# A nanobody against a helical face of a peptidase M15C domain-containing protein

The binder covers a helical surface of its target, a peptidase M15C domain-containing protein. Aromatic and aliphatic side chains fill the middle of this surface, with a lysine at one edge and glutamates at another. All structures and effects on binding described here are computed, not measured.

Target sequence: MKLSEKQIIFSKNIASLIVYADMIGIDLTFGDAFRSESQILLNFFGYKVVKGGLFGVKLVKHRKLSKTLKSLHAKRLAVDFNFFVNGELTYDKEKLLELGEFWEGLHPDNKWGGFWKFLDTPHFQMNN

Starting nanobody sequence: EVQLQASGGGLVQPGGSLRLSCAASGINLRFAILSWYRQAPGKQREVVATIIPGDRTTYQDSVEGRFTISRDMAKNTVYLQMNSLKPEDTAVYFCNAVDARSGFAEYWGQGTQVTVSS

Structure prediction before any mutation:
């Protein structure tokens, strides 16, 4: 299957997820959808870009935000969301469980980060 | 294959009660928009009650307060409790499911006859 064909399926599945979230009383806002290769490298090696240095910017050490150099955000097969229940921001797995179960039932390649050992409840993806 | 099997219709006197059941297979009703419709002779099919994921319900004005839609996810079944029945409730009743996990595909059960007569 071509990458573009997977991206089309992923986009339609995201639309279904947004509609379903609304039905069960979860409001969504988008977080990251696409993530550049540069941002993937910064997250993996634990750096951030700040003002300063020879060219007006420099890299400084920061906590690692990712354990992988392979990100489905780079392939546009992943999206992060923020969640609001009764107007309150939440990333609580318990409150989002039905949404994650809905997502994984839409397609065999769909994975929700809330079921992972390294918990990532904002993250919804389609494996490539 | 998705199947919806409606049952529980019958003949009842005005003021009586009936409970309709719709058992589903091939679809998980937890993720479905569920409705009861009715069709009286010579009339168009009309929605009576709806329950959606999250358990929010809506009712046709003429049945609100008398009918209650509910579901039992363990039995994969949707119900319509009909109280204070009136002759104008006489119709064939159909269950309907719209499955959010199948791209909102729509499924219909076979009808069950409800007759309210003295």

Residues are numbered sequentially along each chain, without an antibody numbering scheme. At the start, the nanobody's three binding loops all reach the surface. CDR1 touches the target's Tyr20, Met23, Phe102 and the acidic pair Glu98 and Glu101. CDR2 gathers around the target's Met23, while CDR3 stretches from Ser16 and Val19 across to Leu106. Each mutant is made from, and compared with, the best design so far.

## CDR3 and CDR2 over the hydrophobic middle

The R101Y mutant is expected to be a weaker binder. Arg101 in CDR3 lies against the target's Phe102, Gly105 and Leu106, presumably using the hydrocarbon part of its side chain. With tyrosine, the complex cannot be modelled with confidence. A rigid ring may fit this spot less well than a flexible chain.

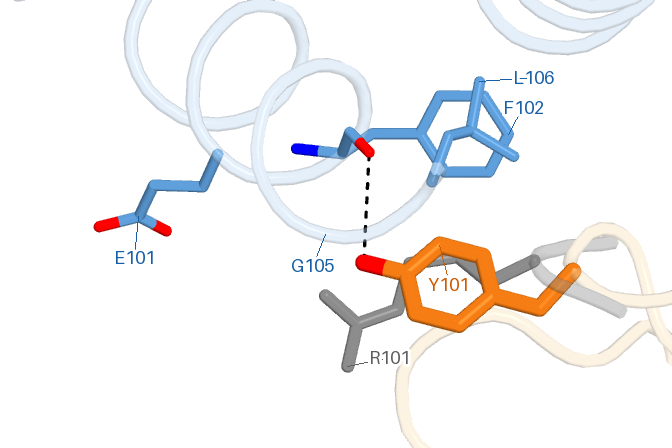
R101Y beside the target's Phe102, Gly105 and Leu106, with the old side chain gray, the new one orange and target residues blue. Throughout, dashed lines are the polar contacts of just the one model drawn; the text follows the consensus of the predictions, so the two can differ.

With I33Y, A100W and R101L together, computed binding goes down sharply. The original residues rest on the target's Met23 (Ile33), Phe102 (Ala100) and the patch from Phe102 to Leu106 (Arg101). No reliable pose emerges for the mutant. The added aromatic bulk could crowd the interface, but the three effects cannot be separated.

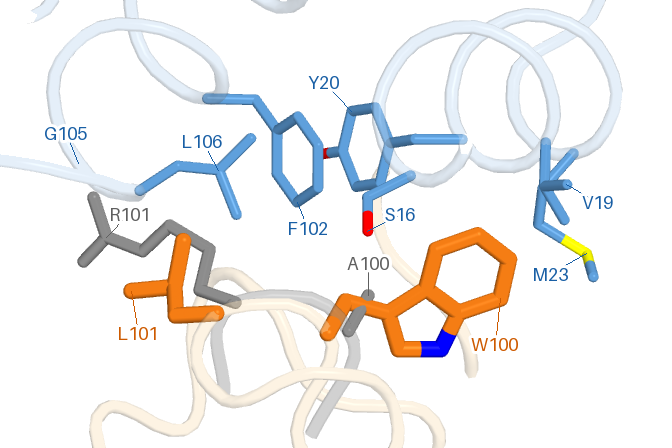
A100W and R101L with the target's Tyr20, Met23, Phe102 and Leu106.

P53L alone is predicted to diminish binding greatly. Pro53 in CDR2 sits against the target's Tyr20 and Met23, and the leucine mutant has no dependable placement. Both residues are hydrophobic, so proline's compact shape or its restraint on the backbone probably matters.

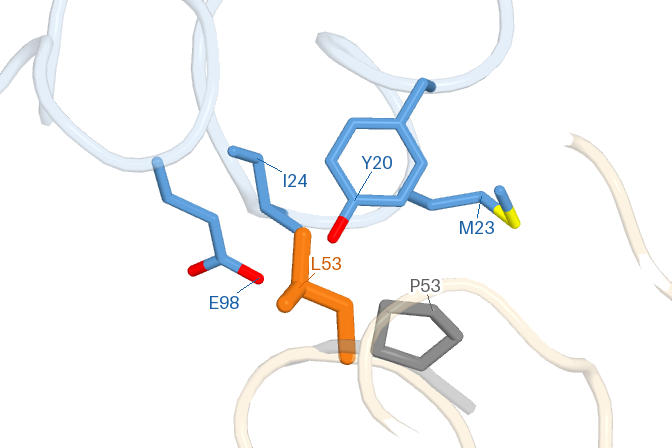
P53L laid onto the earlier design's pose, near the target's Tyr20 and Met23.

A mutant combining P53V, G54N and R101F is far less likely to bind, by the model. It replaces the proline and Arg101, along with Gly54, which only grazes the target's Ile24. Its orientation is uncertain. The result echoes the single substitutions at 53 and 101 without showing which matters here.

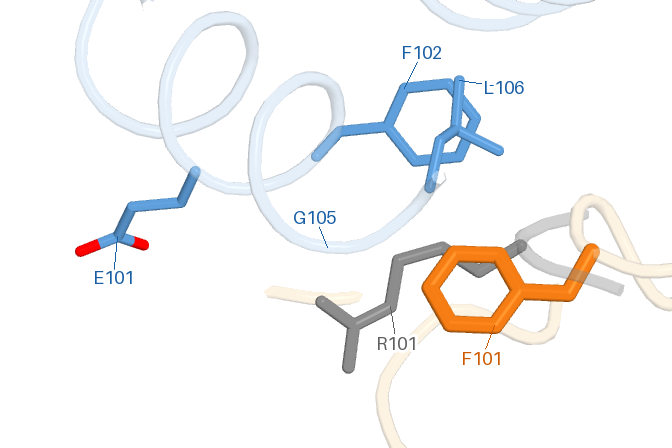
R101F with the target's Phe102, Gly105 and Leu106.

Computed binding falls steeply with A100P. Ala100 in CDR3 sets its methyl group against the target's Phe102, and proline leaves the docking unresolved. Proline adds bulk, removes a backbone NH and limits the loop's shape, any of which could disturb a close fit.

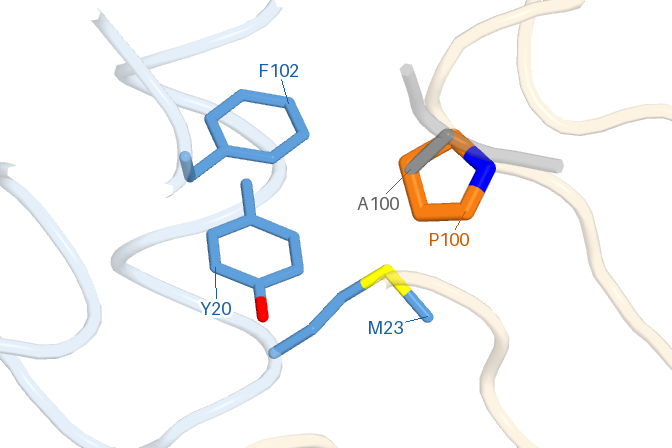
A100P near the target's Tyr20, Met23 and Phe102.

## The charged edges and neighboring loop positions

The combination of N28G, G54R and G103R is predicted to boost binding. Position 28 makes no lasting contact before or after. Where Gly54 merely brushed the target's Ile24, Arg54 forms a salt bridge with Glu98, and the binder's Arg30 gives up its own bridge to that glutamate. Position 103, previously out of contact, now rests an arginine against the target's Lys12, although this brings like charges together.

The new bridge and the added packing are both plausible contributors, but neither is tested alone. All three substitutions are carried forward.

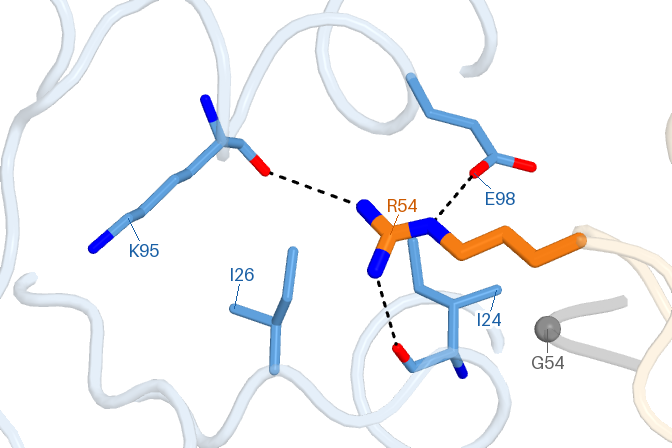
G54R with the target's Ile24, Lys95 and Glu98.

The mutant carrying I52M, R103A and F104I is expected to be a much weaker binder. Beforehand, Ile52 touches the target's Met23, Arg103 meets Lys12, and Phe104 covers Ser16 and Val19. Afterward, no trustworthy arrangement is found. Shrinking two adjacent CDR3 side chains may cost more than is gained by relieving charge repulsion, though the methionine could also contribute.

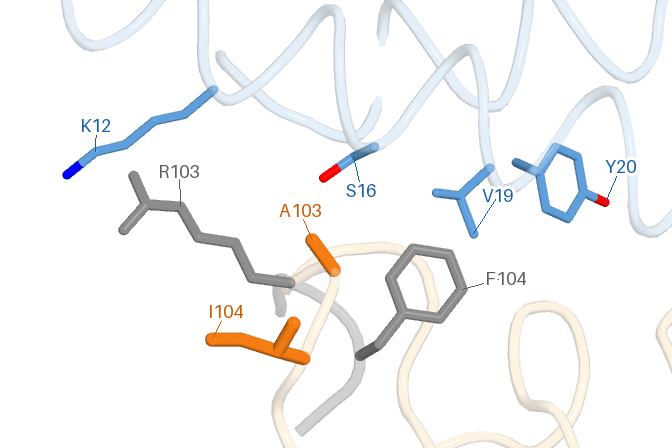
R103A and F104I with the target's Lys12, Ser16, Val19 and Tyr20.

Computed binding goes down with I52V, R101S and R103N. Val52 no longer keeps hold of the target's Met23. Ser101 only skims Phe102 and Leu106, where arginine lay across the patch, and Asn103 trades the Lys12 contact for a faint touch on Ser16. Each new side chain is shorter, so lost packing is a likely explanation.

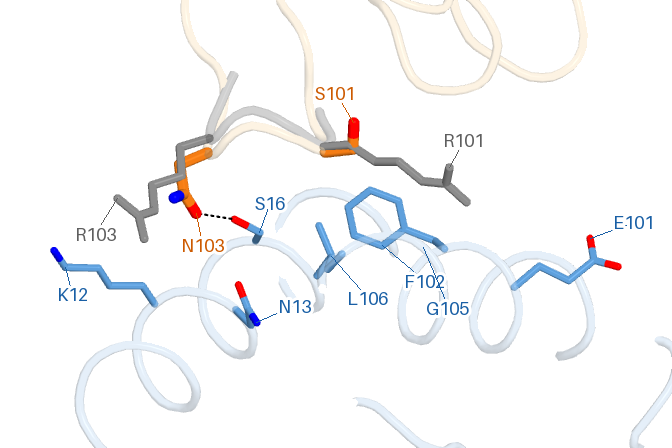
R101S and R103N with the target's Lys12, Ser16, Phe102 and Leu106.

Pairing R101S with R103L also makes the nanobody less likely to bind, by the model. Ser101 again makes only glancing contact with the target's Phe102 and Leu106, while Leu103 leaves Lys12 and just reaches Ser16. Ile52 is intact here, so the CDR3 pair is enough for a predicted loss, although the share of each is unknown.

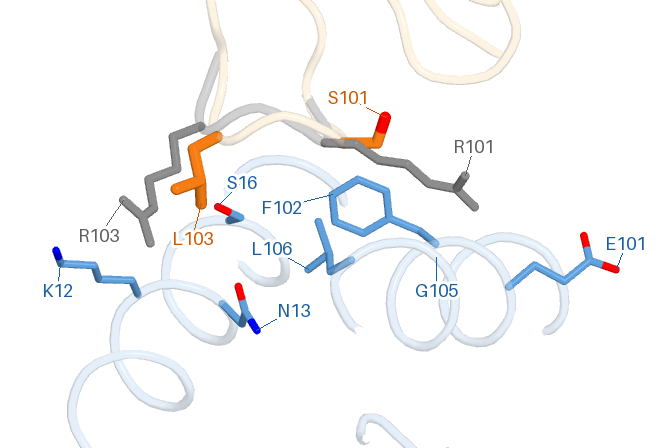
R101S and R103L with the target's Lys12, Ser16, Phe102 and Leu106.

Together, I33Q, P53I and R54H are predicted to diminish binding severely. They remove the packing of Ile33 on the target's Met23, that of Pro53 on Tyr20 and Met23, and the bridge from Arg54 to Glu98. The mutant's position is poorly defined. Glutamine is polar and histidine is short and mostly neutral, but losing the proline might suffice.

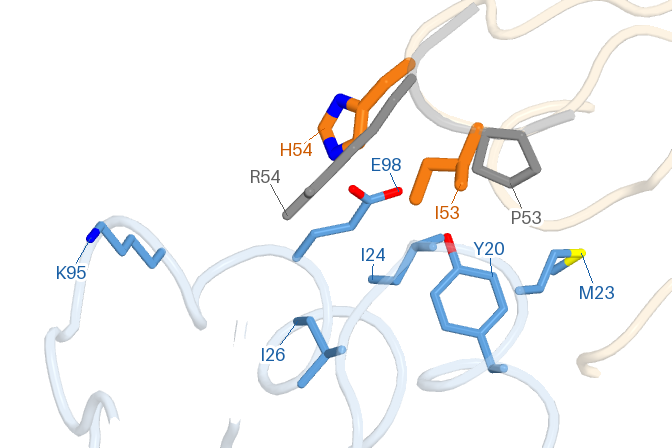
P53I and R54H laid onto the earlier design's pose, near the target's Tyr20, Met23 and Glu98.

## The Leu106 patch and the Ile24 rim

With R101L by itself, the nanobody is expected to be a stronger binder. Leu101 covers the same target residues as arginine did: Phe102, Gly105 and Leu106. Elsewhere, the binder's Arg54 gains packing against the target's Ile24. Leucine probably suits the nonpolar patch because it fills the space without bringing a charge or a rigid ring.

This substitution is kept. Its earlier appearance alongside I33Y and A100W shows how companions can hide a favorable change.

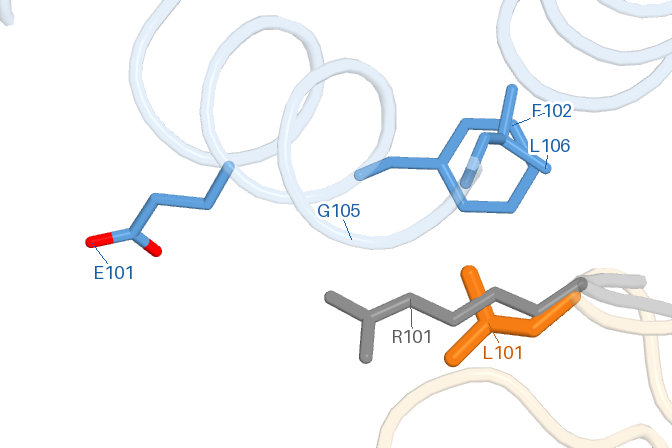
R101L with the target's Phe102, Gly105 and Leu106.

Computed binding drops a long way with R54F and R56L. Arg54 by now donates a hydrogen bond to the backbone of the target's Ile24, lies against Ile24 and Glu98, and pairs with the Glu98 charge. Arg56 only brushes Met23 and Ile24. The mutant yields no convincing complex. Neither replacement can form a salt bridge or a side-chain hydrogen bond, which suggests that this rim needs polar partners.

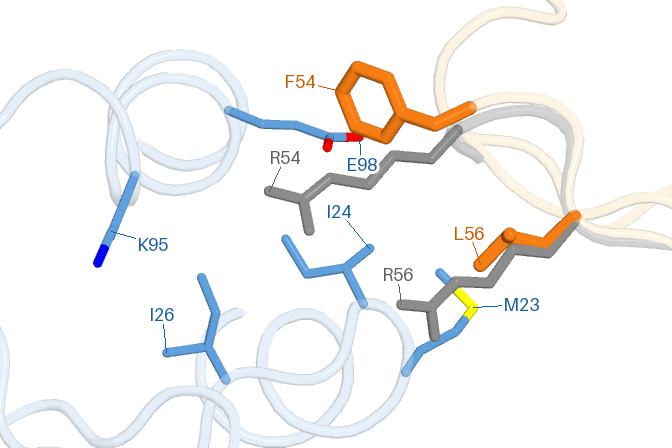
R54F and R56L laid onto the earlier design's pose, near the target's Met23, Ile24 and Glu98.

## Around Tyr20, Met23 and Phe102

The single substitution F31I leaves the nanobody far less likely to bind, by the model. Phe31 in CDR1 nestles against the target's Tyr20, Glu101 and Phe102, whereas the isoleucine mutant cannot be placed reliably. A broad, flat ring seems to fit among these aromatic neighbors in a way that a branched chain does not.

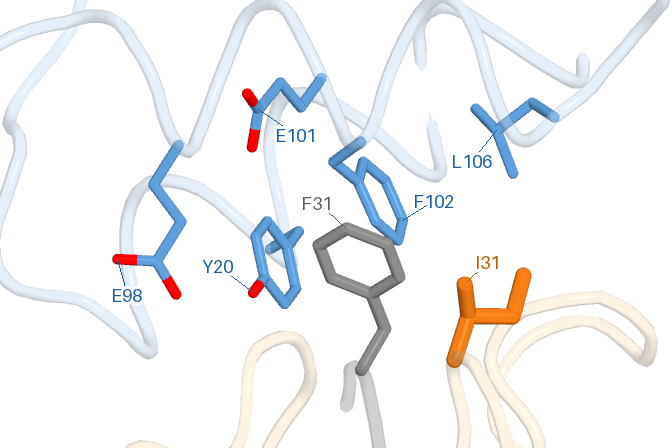
F31I with the target's Tyr20, Glu101 and Phe102.

F31P, I52D and F104L in combination are predicted to diminish binding heavily. The Phe31 ring is lost again, as is that of Phe104, which here spans the target's Ser16, Val19 and Tyr20. Aspartate puts a negative charge where Ile52 met Met23. The pose is uncertain, and any of the three could be responsible.

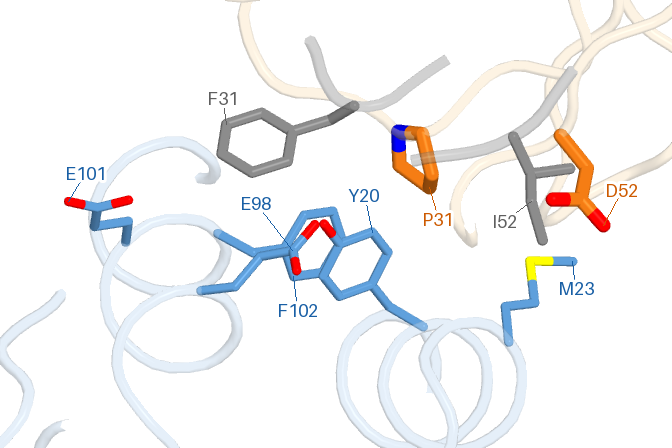
F31P and I52D with the target's Tyr20, Met23 and Phe102.

A100V with L101W is expected to give a much weaker binder. Ala100 fits against the target's Tyr20 and Phe102, and Leu101 against Phe102, Gly105 and Leu106. With both enlarged, the model settles on no clear binding mode. Crowding would agree with the other mutants bearing a larger residue at 100 or an aromatic one at 101.

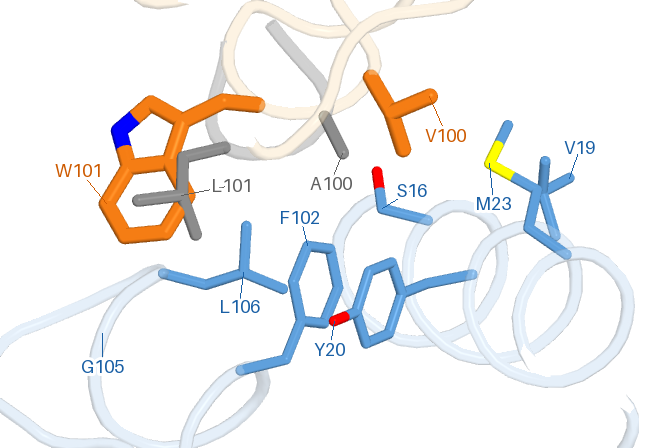
A100V and L101W with the target's Tyr20, Phe102 and Leu106.

With R30S and I52K, computed binding goes up. Ser30 has no persistent contact, so the bridge from Arg30 to the target's Glu101 disappears. Lys52 packs on Met23 as isoleucine did, presumably through its hydrocarbon chain. The CDR2 arginines also rearrange. Arg54 loses its hydrogen bond and packing with the target's Ile24 and bridges to Glu101, while Arg56 settles on Ile24 and bridges to Glu98.

Removing Arg30 may free the acidic edge for CDR2, though neither substitution can be credited alone. Both are retained.

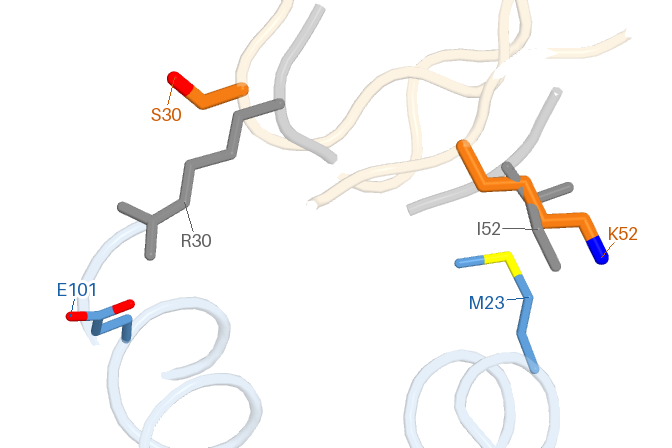
I52K and R30S with the target's Met23 and Glu101.

The F31N and P53Y mutant is much less likely to bind, by the model. It gives up the packing of Phe31 on the target's Tyr20, Glu101 and Phe102, and that of Pro53 on Tyr20 and Met23. No credible pose results, matching the single substitutions at both positions.

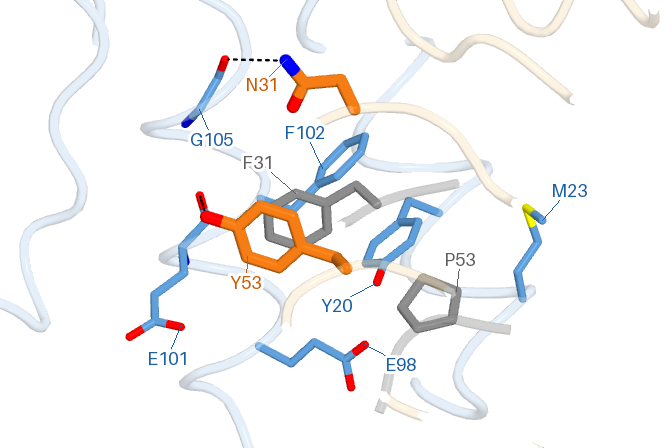
P53Y and F31N with the target's Tyr20, Met23 and Phe102.

## The interface as a whole

The best design overall carries N28G, R30S, I52K, G54R, R101L and G103R. It is predicted to bind far more strongly than the starting nanobody, and its interface is modelled with confidence.

Final nanobody sequence: EVQLQASGGGLVQPGGSLRLSCAASGIGLSFAILSWYRQAPGKQREVVATIKPRDRTTYQDSVEGRFTISRDMAKNTVYLQMNSLKPEDTAVYFCNAVDALSRFAEYWGQGTQVTVSS

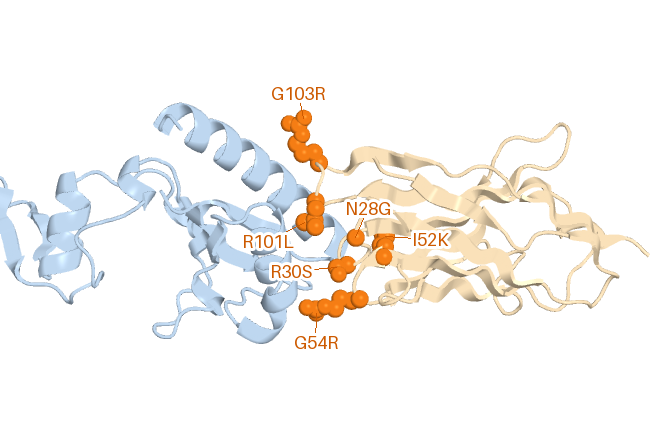
The final complex, with the target pale blue, the binder pale orange and side chains that differ from the start shown as orange spheres.

The predictions favor a close hydrophobic fit over the target's Tyr20, Met23 and Phe102. On the binder, that means an aromatic ring at 31, proline at 53, a small alanine at 100 and leucine at 101, each supported by a single substitution. Ile33 on the target's Met23 and Phe104 on Ser16, Val19 and Tyr20 look worth keeping, though they are only changed in combinations. Position 52 appears to need enough hydrocarbon length to reach Met23, which isoleucine and lysine both supply.

At the edge, the predictions favor arginines at binder positions 54 and 56 facing the target's Glu101 and Glu98, with Arg30 dispensable when Lys52 is present. Arg103 remains despite the like charge of the target's Lys12, and its own contribution is unresolved. The changes to avoid are replacing Phe31 or Pro53, enlarging Ala100, putting an aromatic ring or a very short side chain at 101, and stripping the positive charge from CDR2.